The starting design was a 63-residue minibinder that sat with its third strand paired along a strand of its target, a bacterial OmpR/PhoB-type domain-containing protein.

Target sequence: MSMKDMDYQLHGFMIGKEIHFDIDNGRIYRLPASGTERSFIFGSIFFNGTMLQLFIYLLLHARHKKVTKDELLKNVWEENNLIPSTQRLWQVLNNLNKKLHLLGLPGDFILNMKGSGYIINYVDVTPIYYRISDLSLTSGREKE

Starting binder sequence: MELTFEYRGITFDVEVEIDEDEGIEAIIAEAPKSQIKENDEAALAKLYLEVFEIARELYAAAQ

This is the structural model for those sequences.
Amino acid sequence: MSMKDMDYQLHGFMIGKEIHFDIDNGRIYRLPASGTERSFIFGSIFFNGTMLQLFIYLLLHARHKKVTKDELLKNVWEENNLIPSTQRLWQVLNNLNKKLHLLGLPGDFILNMKGSGYIINYVDVTPIYYRISDLSLTSGREKE
Amino acid sequence: MELTFEYRGITFDVEVEIDEDEGIEAIIAEAPKSQIKENDEAALAKLYLEVFEIARELYAAAQ
Repeated sequence: MSMKDMDYQLHGFMIGKEIHFDIDNGRIYRLPASGTERSFIFGSIFFNGTMLQLFIYLLLHARHKKVTKDELLKNVWEENNLIPSTQRLWQVLNNLNKKLHLLGLPGDFILNMKGSGYIINYVDVTPIYYRISDLSLTSGREKE
Repeated sequence: MELTFEYRGITFDVEVEIDEDEGIEAIIAEAPKSQIKENDEAALAKLYLEVFEIARELYAAAQ
């Protein structure tokens, strides 16, 4: 919610140079262009439900400051009519970090700063926005 | 789960991990550069998405 909502829509994030998170499709891709010297590698992770909402919230709010456990329980569980649970939060975070690690991100990409909150422990995370007119096949729709 | 299969003359090694309780799917596919003739990024992505569909089907059949 930190960008101008009238003209732009958040599409996702670039994470490093090769990983793209597409919010609308709930997917993270490792781009197929590189890989090893002898092979092409492409990876895709699909998220839905609470894990997707948790990841979106962290990428939006925890890149430059910590977010608390209570913030996550409120905004990811309670606001989605789910029963909040600290144990469930820890399970989802661990699983999320493990999946991100399969794509080559560090195992502590989402860091628990004990007693203080959670932060994205990675510096190269860049939001990607599209102008609303650029998302339309008939790009002439630019009014209100 | 590790899978190996051939599609369009290319040998794919694929790692598939599906967690139905979490609603998450991870698929990572690798193929030899010598077997892939595509240089266009969009064509490569399409090829791999088709490979992911095959991987999902094989995973489901093995359950």

All structures and outcomes here were predicted by computation, and none was tested experimentally.

Backbone hydrogen bonds joined binder Gly23, Glu25, Ile27, Ala29, Ala31 and Lys33 to target Asn48, Phe46, Ser44, Phe42, Phe40 and Arg38, respectively. From the binder's helix, Tyr48 and Phe52 rested against target Phe42, while Arg56 lay near the similarly charged target Arg27. Binder Ile24 and Ile28 reached helical target residues, including Lys99 and Leu102, and binder Glu17 and Glu22 formed salt bridges with target Lys99 and Arg88.

Round 1 tried Gly23Phe, a large predicted regression from the starting design. The glycine had made a backbone hydrogen bond with target Asn48, whereas the variant could not be placed reliably on the target. The beginning of the binder strand may need glycine's small size or backbone freedom. The starting sequence remained the working design.

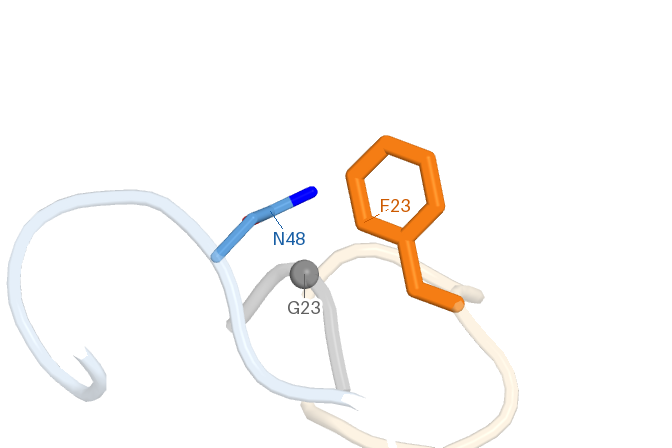
Gly23Phe laid onto the earlier pose near target Asn48, with the old side chain in gray, the new one in orange and target residues in blue. Here and below, any dashes link polar atoms that lie close in one sampled model; the text goes by what most predictions agree on, which may be fewer bonds.

In round 2, the Tyr48Leu substitution left predicted affinity about the same. Leucine gave up tyrosine's hydrogen bond to the backbone of target Phe40 but still touched target Phe42, and binder Glu17 gained a salt bridge with target Lys98. Hydrophobic contact seemed sufficient in this setting, though the substitution was not kept.

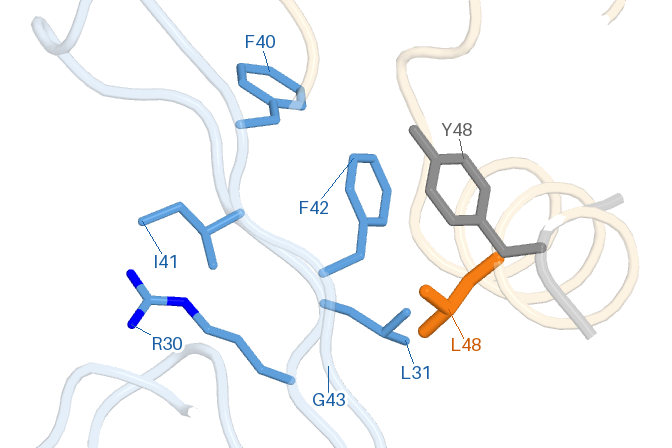
Tyr48Leu with target Arg30, Leu31 and Phe40 through Gly43.

The Ala29Val variant of round 3, modelled with the target, appeared to be a weaker binder. Valine kept the backbone bond to target Phe42 and added packing against it, but the bond from binder Gly23 to target Asn48 disappeared, as did contacts from binder Ile24 to target Lys99 and binder Ile28 to target Gly43. The branched side chain probably disturbed the seating of the strand.

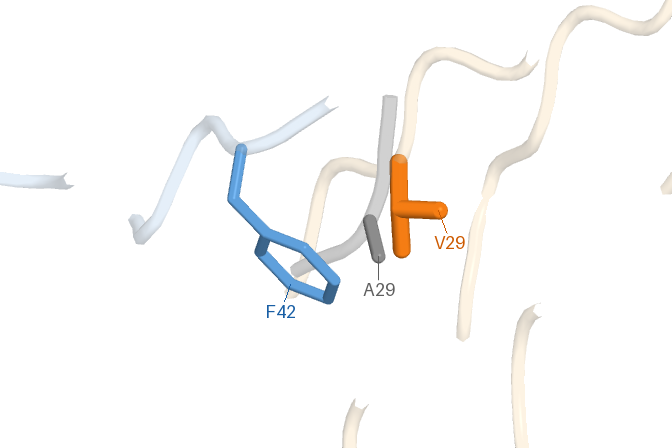
Ala29Val beside target Phe42.

With Ile24Asp in round 4, predicted affinity rose. Isoleucine had lain against target Ile45, Phe47, Met51 and Lys99. Aspartate retained all but Ile45 and formed a salt bridge with the lysine. That charge pairing apparently outweighed both the reduced hydrophobic contact and the loss of binder Gly23's bond to target Asn48. Asp24 entered the working design.

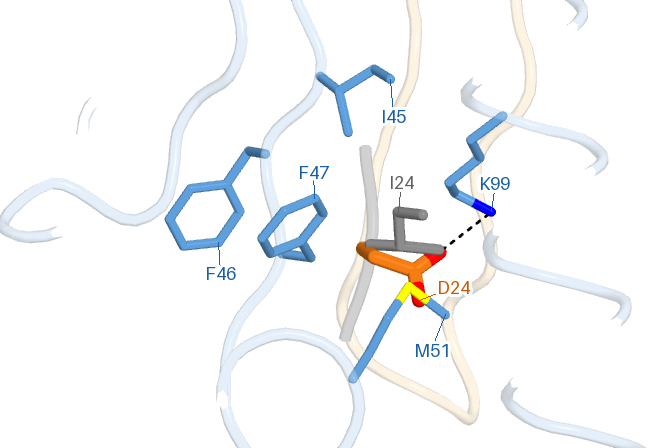
Ile24Asp among target Ile45, Phe46, Phe47, Met51 and Lys99.

Once the binder acquired Ala29Gly in round 5, the complex was predicted to be far more stable. The backbone bond to target Phe42 persisted, and binder Phe12 now reached that residue. Binder Glu25 gained a salt bridge with target Arg27, and binder Lys33 a hydrogen bond to the backbone of target Gly35, although some packing against target Phe40, Gly43 and Leu102 was lost. Removing the methyl group may have let the binder settle around target Phe42. Gly29 was carried forward with Asp24.

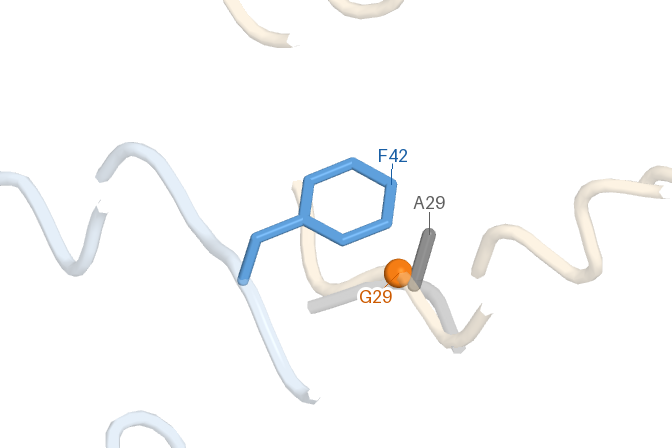
Ala29Gly next to target Phe42.

Round 6 modified the binder through Pro32Asp, and its predicted affinity fell. Proline had only grazed target Arg38 and Ser39, and aspartate found no lasting partner. Despite some new packing elsewhere, binder Glu30 lost its hold on target Ser39, and binder Tyr48 its hydrogen bond to the target's own Pro32. The binder's proline may have helped by restraining the end of the strand.

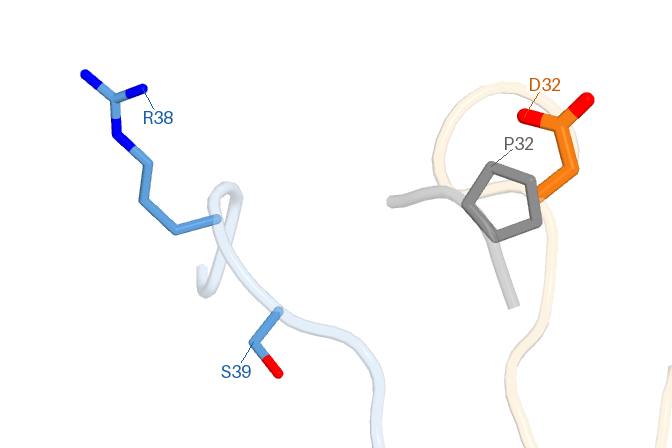
Binder Pro32Asp near target Arg38 and Ser39.

Round 7 tried Gly29Asn, computed to be a severe setback from the working design. Glycine had paired with the backbone of target Phe42, but with asparagine no dependable bound arrangement emerged. There were thus no new contacts to interpret, although the result fitted the idea that this position had little room for a side chain.

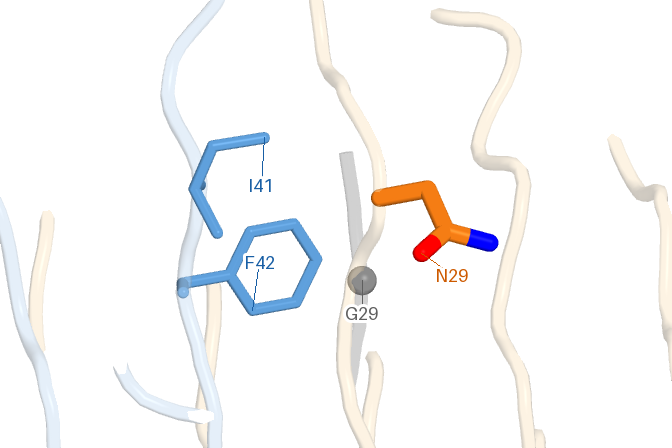
Gly29Asn superimposed on the earlier pose, with target Ile41 and Phe42.

In round 8, the Tyr48Leu substitution, now made alongside Asp24 and Gly29, compromised predicted affinity. By this stage tyrosine lay against target Leu31, Pro32 and Phe42 and hydrogen-bonded to that proline's backbone. Leucine touched target Leu31, Phe40 and Phe42 but could not supply the bond, and binder Glu41 and Leu44 lost contact with target Ala33. A swap that was neutral in round 2 had become costly, perhaps because tyrosine now secured this target loop.

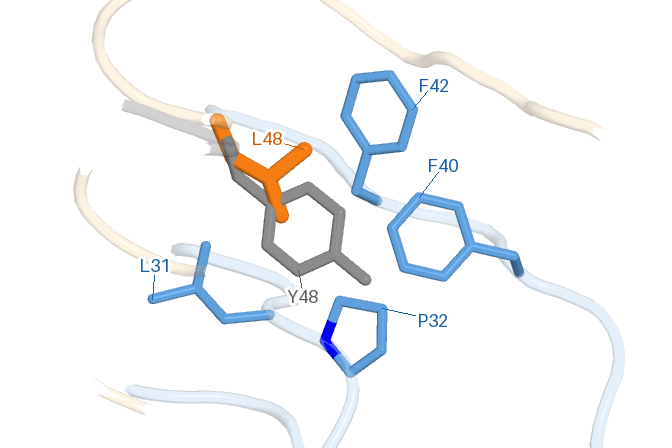
Tyr48Leu with target Leu31, Pro32, Phe40 and Phe42.

The Phe52Arg variant of round 9 was modelled as a much weaker binder. Phenylalanine had covered target Tyr29, Leu31, Phe42, Gly43 and Ser44. Arginine lost that packing and brought a positive charge close to target Arg27, whose salt bridge with binder Glu25 broke. Lost aromatic contact and charge repulsion probably both contributed.

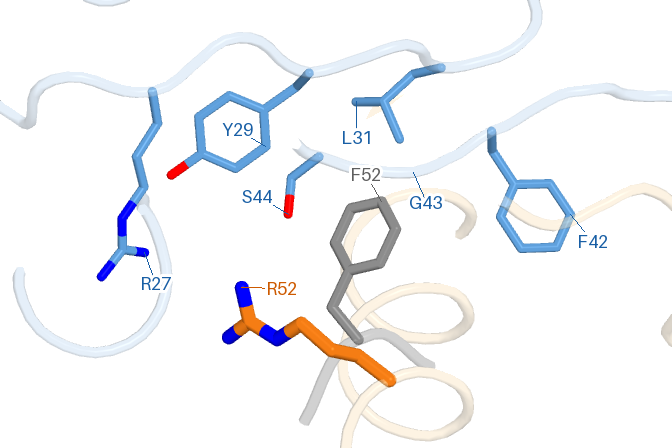
Phe52Arg among target Arg27, Tyr29, Leu31, Phe42, Gly43 and Ser44.

With Tyr48Ala in round 10, computed affinity fell. Alanine still touched target Phe42 but no longer reached target Leu31 or Pro32, and the binder helix also lost contacts with target Ala33 and Tyr29. As in round 8, tyrosine's long ring and hydroxyl seemed to matter for holding the target loop.

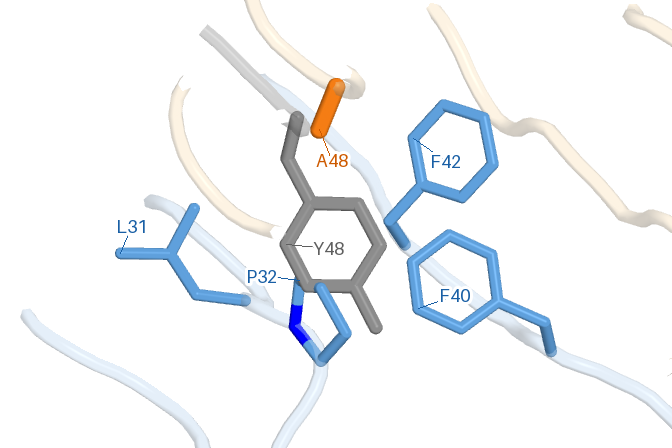
Tyr48Ala shown with target Leu31, Pro32, Phe40 and Phe42.

Given Ala31Val in round 11, the complex was expected to be about as stable as before. Valine preserved the backbone bond to target Phe40 and added contact with target Phe42, while binder Ile28 reached target Ile45. This position evidently accepted a branched side chain more readily than binder position 29, but the extra packing brought no clear benefit, and alanine stayed.

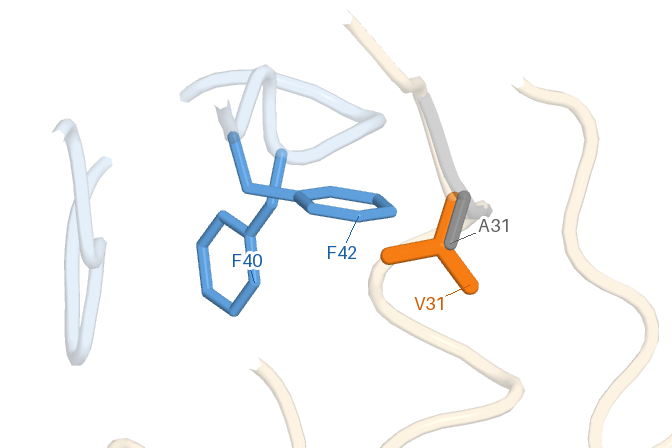
Ala31Val beside target Phe40 and Phe42.

Round 12 altered the binder through Gly29Trp, and predicted affinity dropped sharply. Tryptophan kept the backbone bond and lay against target Phe42, but the gains of round 5 were undone: binder Phe12, Glu25 and Lys33 lost their respective links to target Phe42, Arg27 and Gly35. Every side chain tried here fared worse than glycine, suggesting that the empty space allowed a better fit elsewhere.

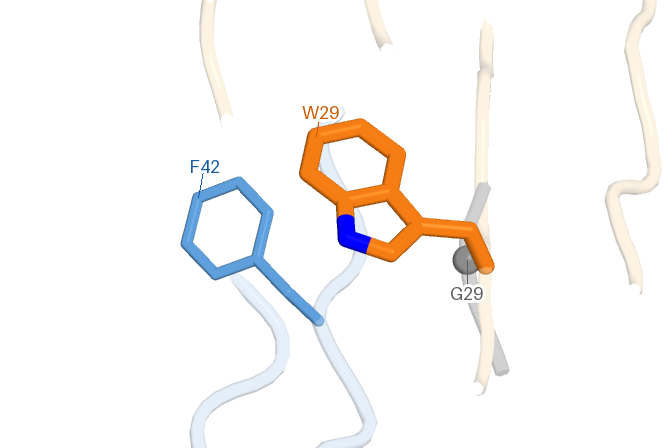
Gly29Trp alongside target Phe42.

Round 13 tried Glu30Arg, with no appreciable predicted change from the working design. Arginine lost glutamate's hydrogen bond to target Ser39 but still lay across target Ser39 and Ile41. Neither that bond nor the sign of the charge appeared decisive, and glutamate was retained.

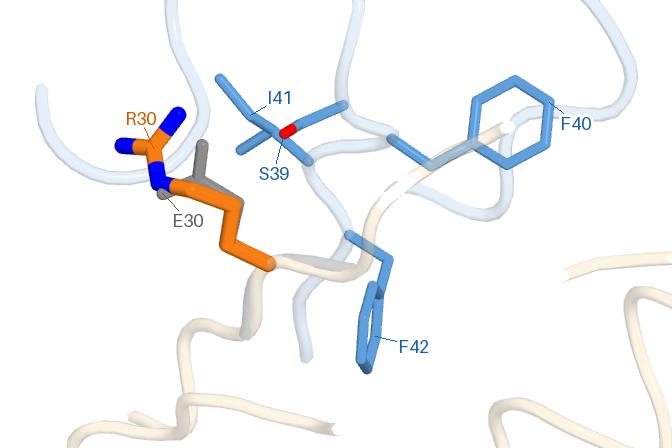
Glu30Arg with target Ser39, Phe40, Ile41 and Phe42.

In round 14, the Arg56Met substitution had little effect on modelled affinity. It removed the positive charge near target Arg27, and binder Glu25 gained packing against target Phe46, but methionine made no persistent contact of its own. Any repulsion from the original arginine was probably mild. The working design was unchanged.

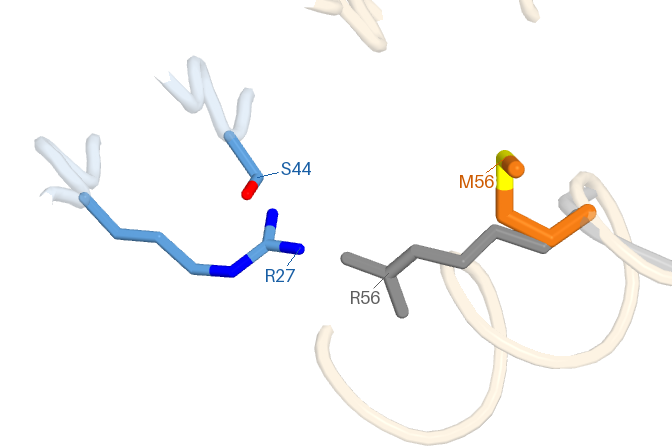
Arg56Met near target Arg27 and Ser44.

The Ile28Lys variant of round 15, modelled in the complex, appeared to be a stronger binder. Lysine kept isoleucine's contact with target Leu102 and also reached target Ile41, while binder Lys33 gained packing against target Glu37. No new salt bridge appeared, so the benefit may have come from the reach of lysine's hydrocarbon chain more than from its charge. Lys28 joined Asp24 and Gly29 in the working design.

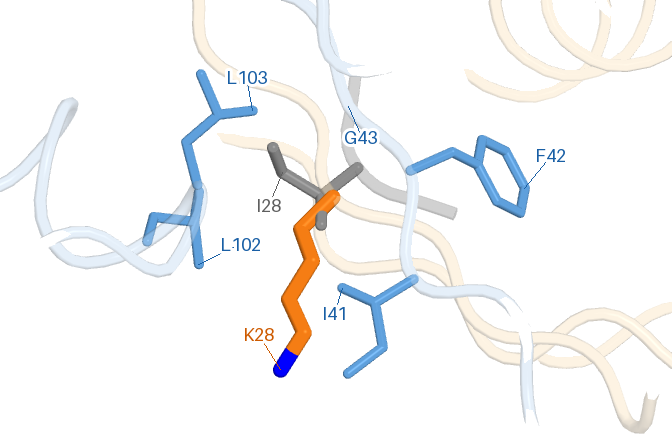
Ile28Lys among target Ile41, Phe42, Gly43, Leu102 and Leu103.

With Glu25Arg in round 16, predicted affinity fell steeply. Arginine maintained the backbone bond to target Phe46 and packed against it, but the salt bridge to target Arg27 was gone. The binder helix also lost its hydrogen bond to target Pro32 and its contacts with target Ala33. Unlike the reversal in round 13, this one broke a charge pair, which likely explained much of the cost.

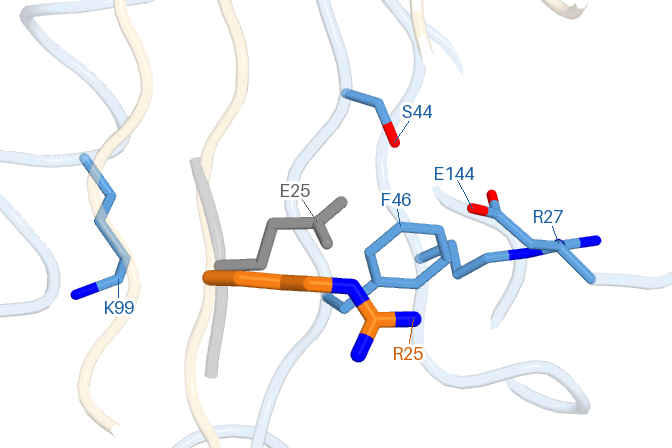
Glu25Arg with target Arg27, Ser44, Phe46, Lys99 and Glu144.

When the binder took on Pro32Leu in round 17, the complex was predicted to remain about as stable. Leucine turned a glancing contact with target Arg38 into fuller packing, but was not adopted. Proline was therefore not essential, and the loss in round 6 may have owed more to aspartate's charge or backbone preferences than to removal of the ring.

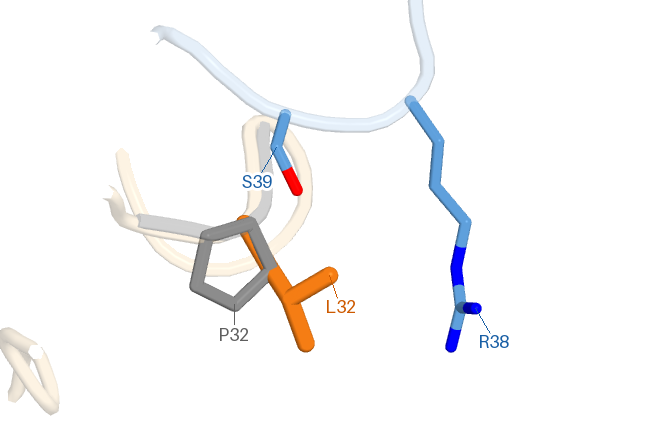
Binder Pro32Leu beside target Arg38 and Ser39.

Round 18 changed the binder through Glu17Arg, and computed affinity held steady. Glutamate, paired with target Lys99 at the start, no longer had a consistent partner in the working design, so reversing its charge probably sacrificed little. Arginine touched target Leu102 without evident advantage and was not kept.

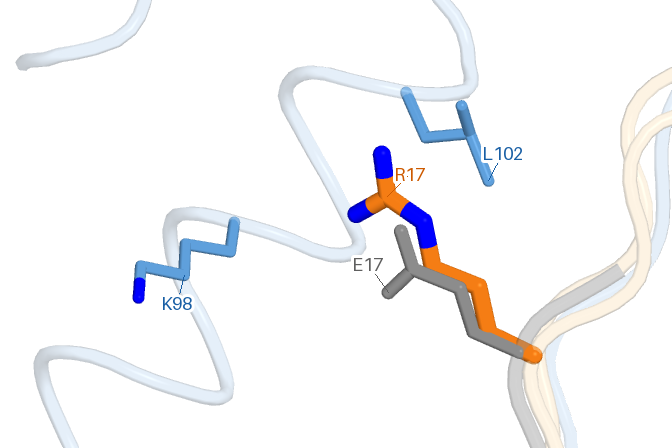
Glu17Arg near target Lys98 and Leu102.

Round 19 tried Ile36Val, which was predicted to be on a par with the working design. Both side chains rested on target Phe40, suggesting that this loop contact did not depend on isoleucine's extra carbon. Isoleucine stayed.

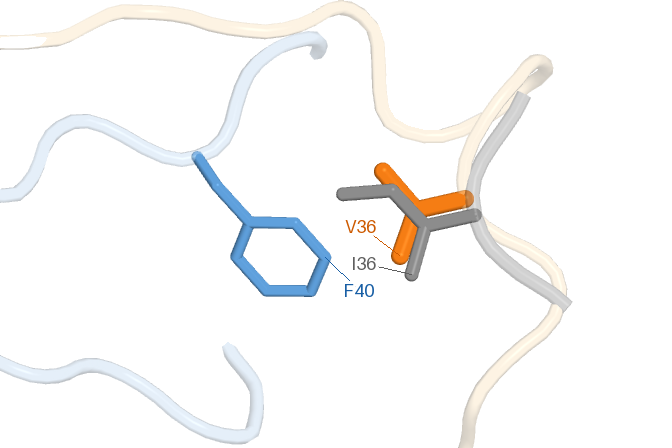
Ile36Val next to target Phe40.

The best design overall was Ile24Asp/Ile28Lys/Ala29Gly, reached in round 15. It was predicted to bind far better than the starting design, and its interface was modelled with confidence.

Final binder sequence: MELTFEYRGITFDVEVEIDEDEGDEAIKGEAPKSQIKENDEAALAKLYLEVFEIARELYAAAQ

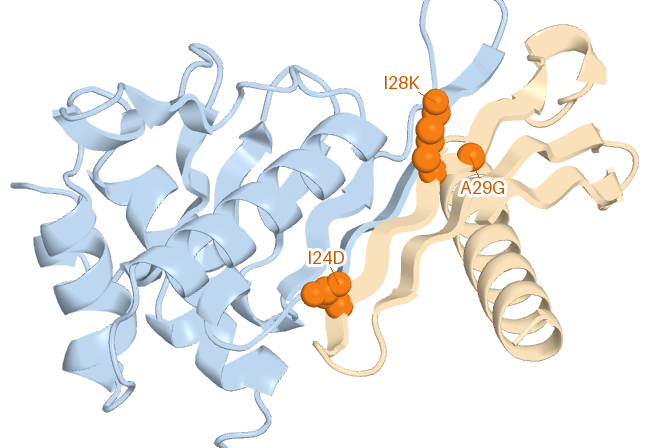
The whole final complex, with the target in pale blue, the binder in pale orange and the side chains that differ from the start as orange spheres.

Overall, the predictions favored a binder strand whose positions 25, 27, 29 and 31 paired with the backbone of target Phe46, Ser44, Phe42 and Phe40, with binder Lys33 continuing onto the adjoining target loop. Glycine was preferred at binder position 29, apparently leaving room for binder Phe12, Tyr48, Val51 and Phe52 to gather around target Phe42. Acidic side chains suited binder positions 24 and 25, opposite target Lys99 and Arg27, and a long lysine at binder position 28 spanned target Ile41 and Leu102. On the binder helix, the predictions favored phenylalanine at 52 for broad packing and, once Asp24 and Gly29 were present, tyrosine at 48 to bond with the target loop.

They disfavored any side chain tried at binder position 29, phenylalanine in place of Gly23, aspartate at 32, and arginine at 25 or 52, both near target Arg27. Binder positions 17, 30, 31, 36 and 56 each tolerated the one substitution tried. Added packing at a substituted residue was a poor guide by itself, and was favored only where the strand pairing, charge pairs and helix contacts around it survived.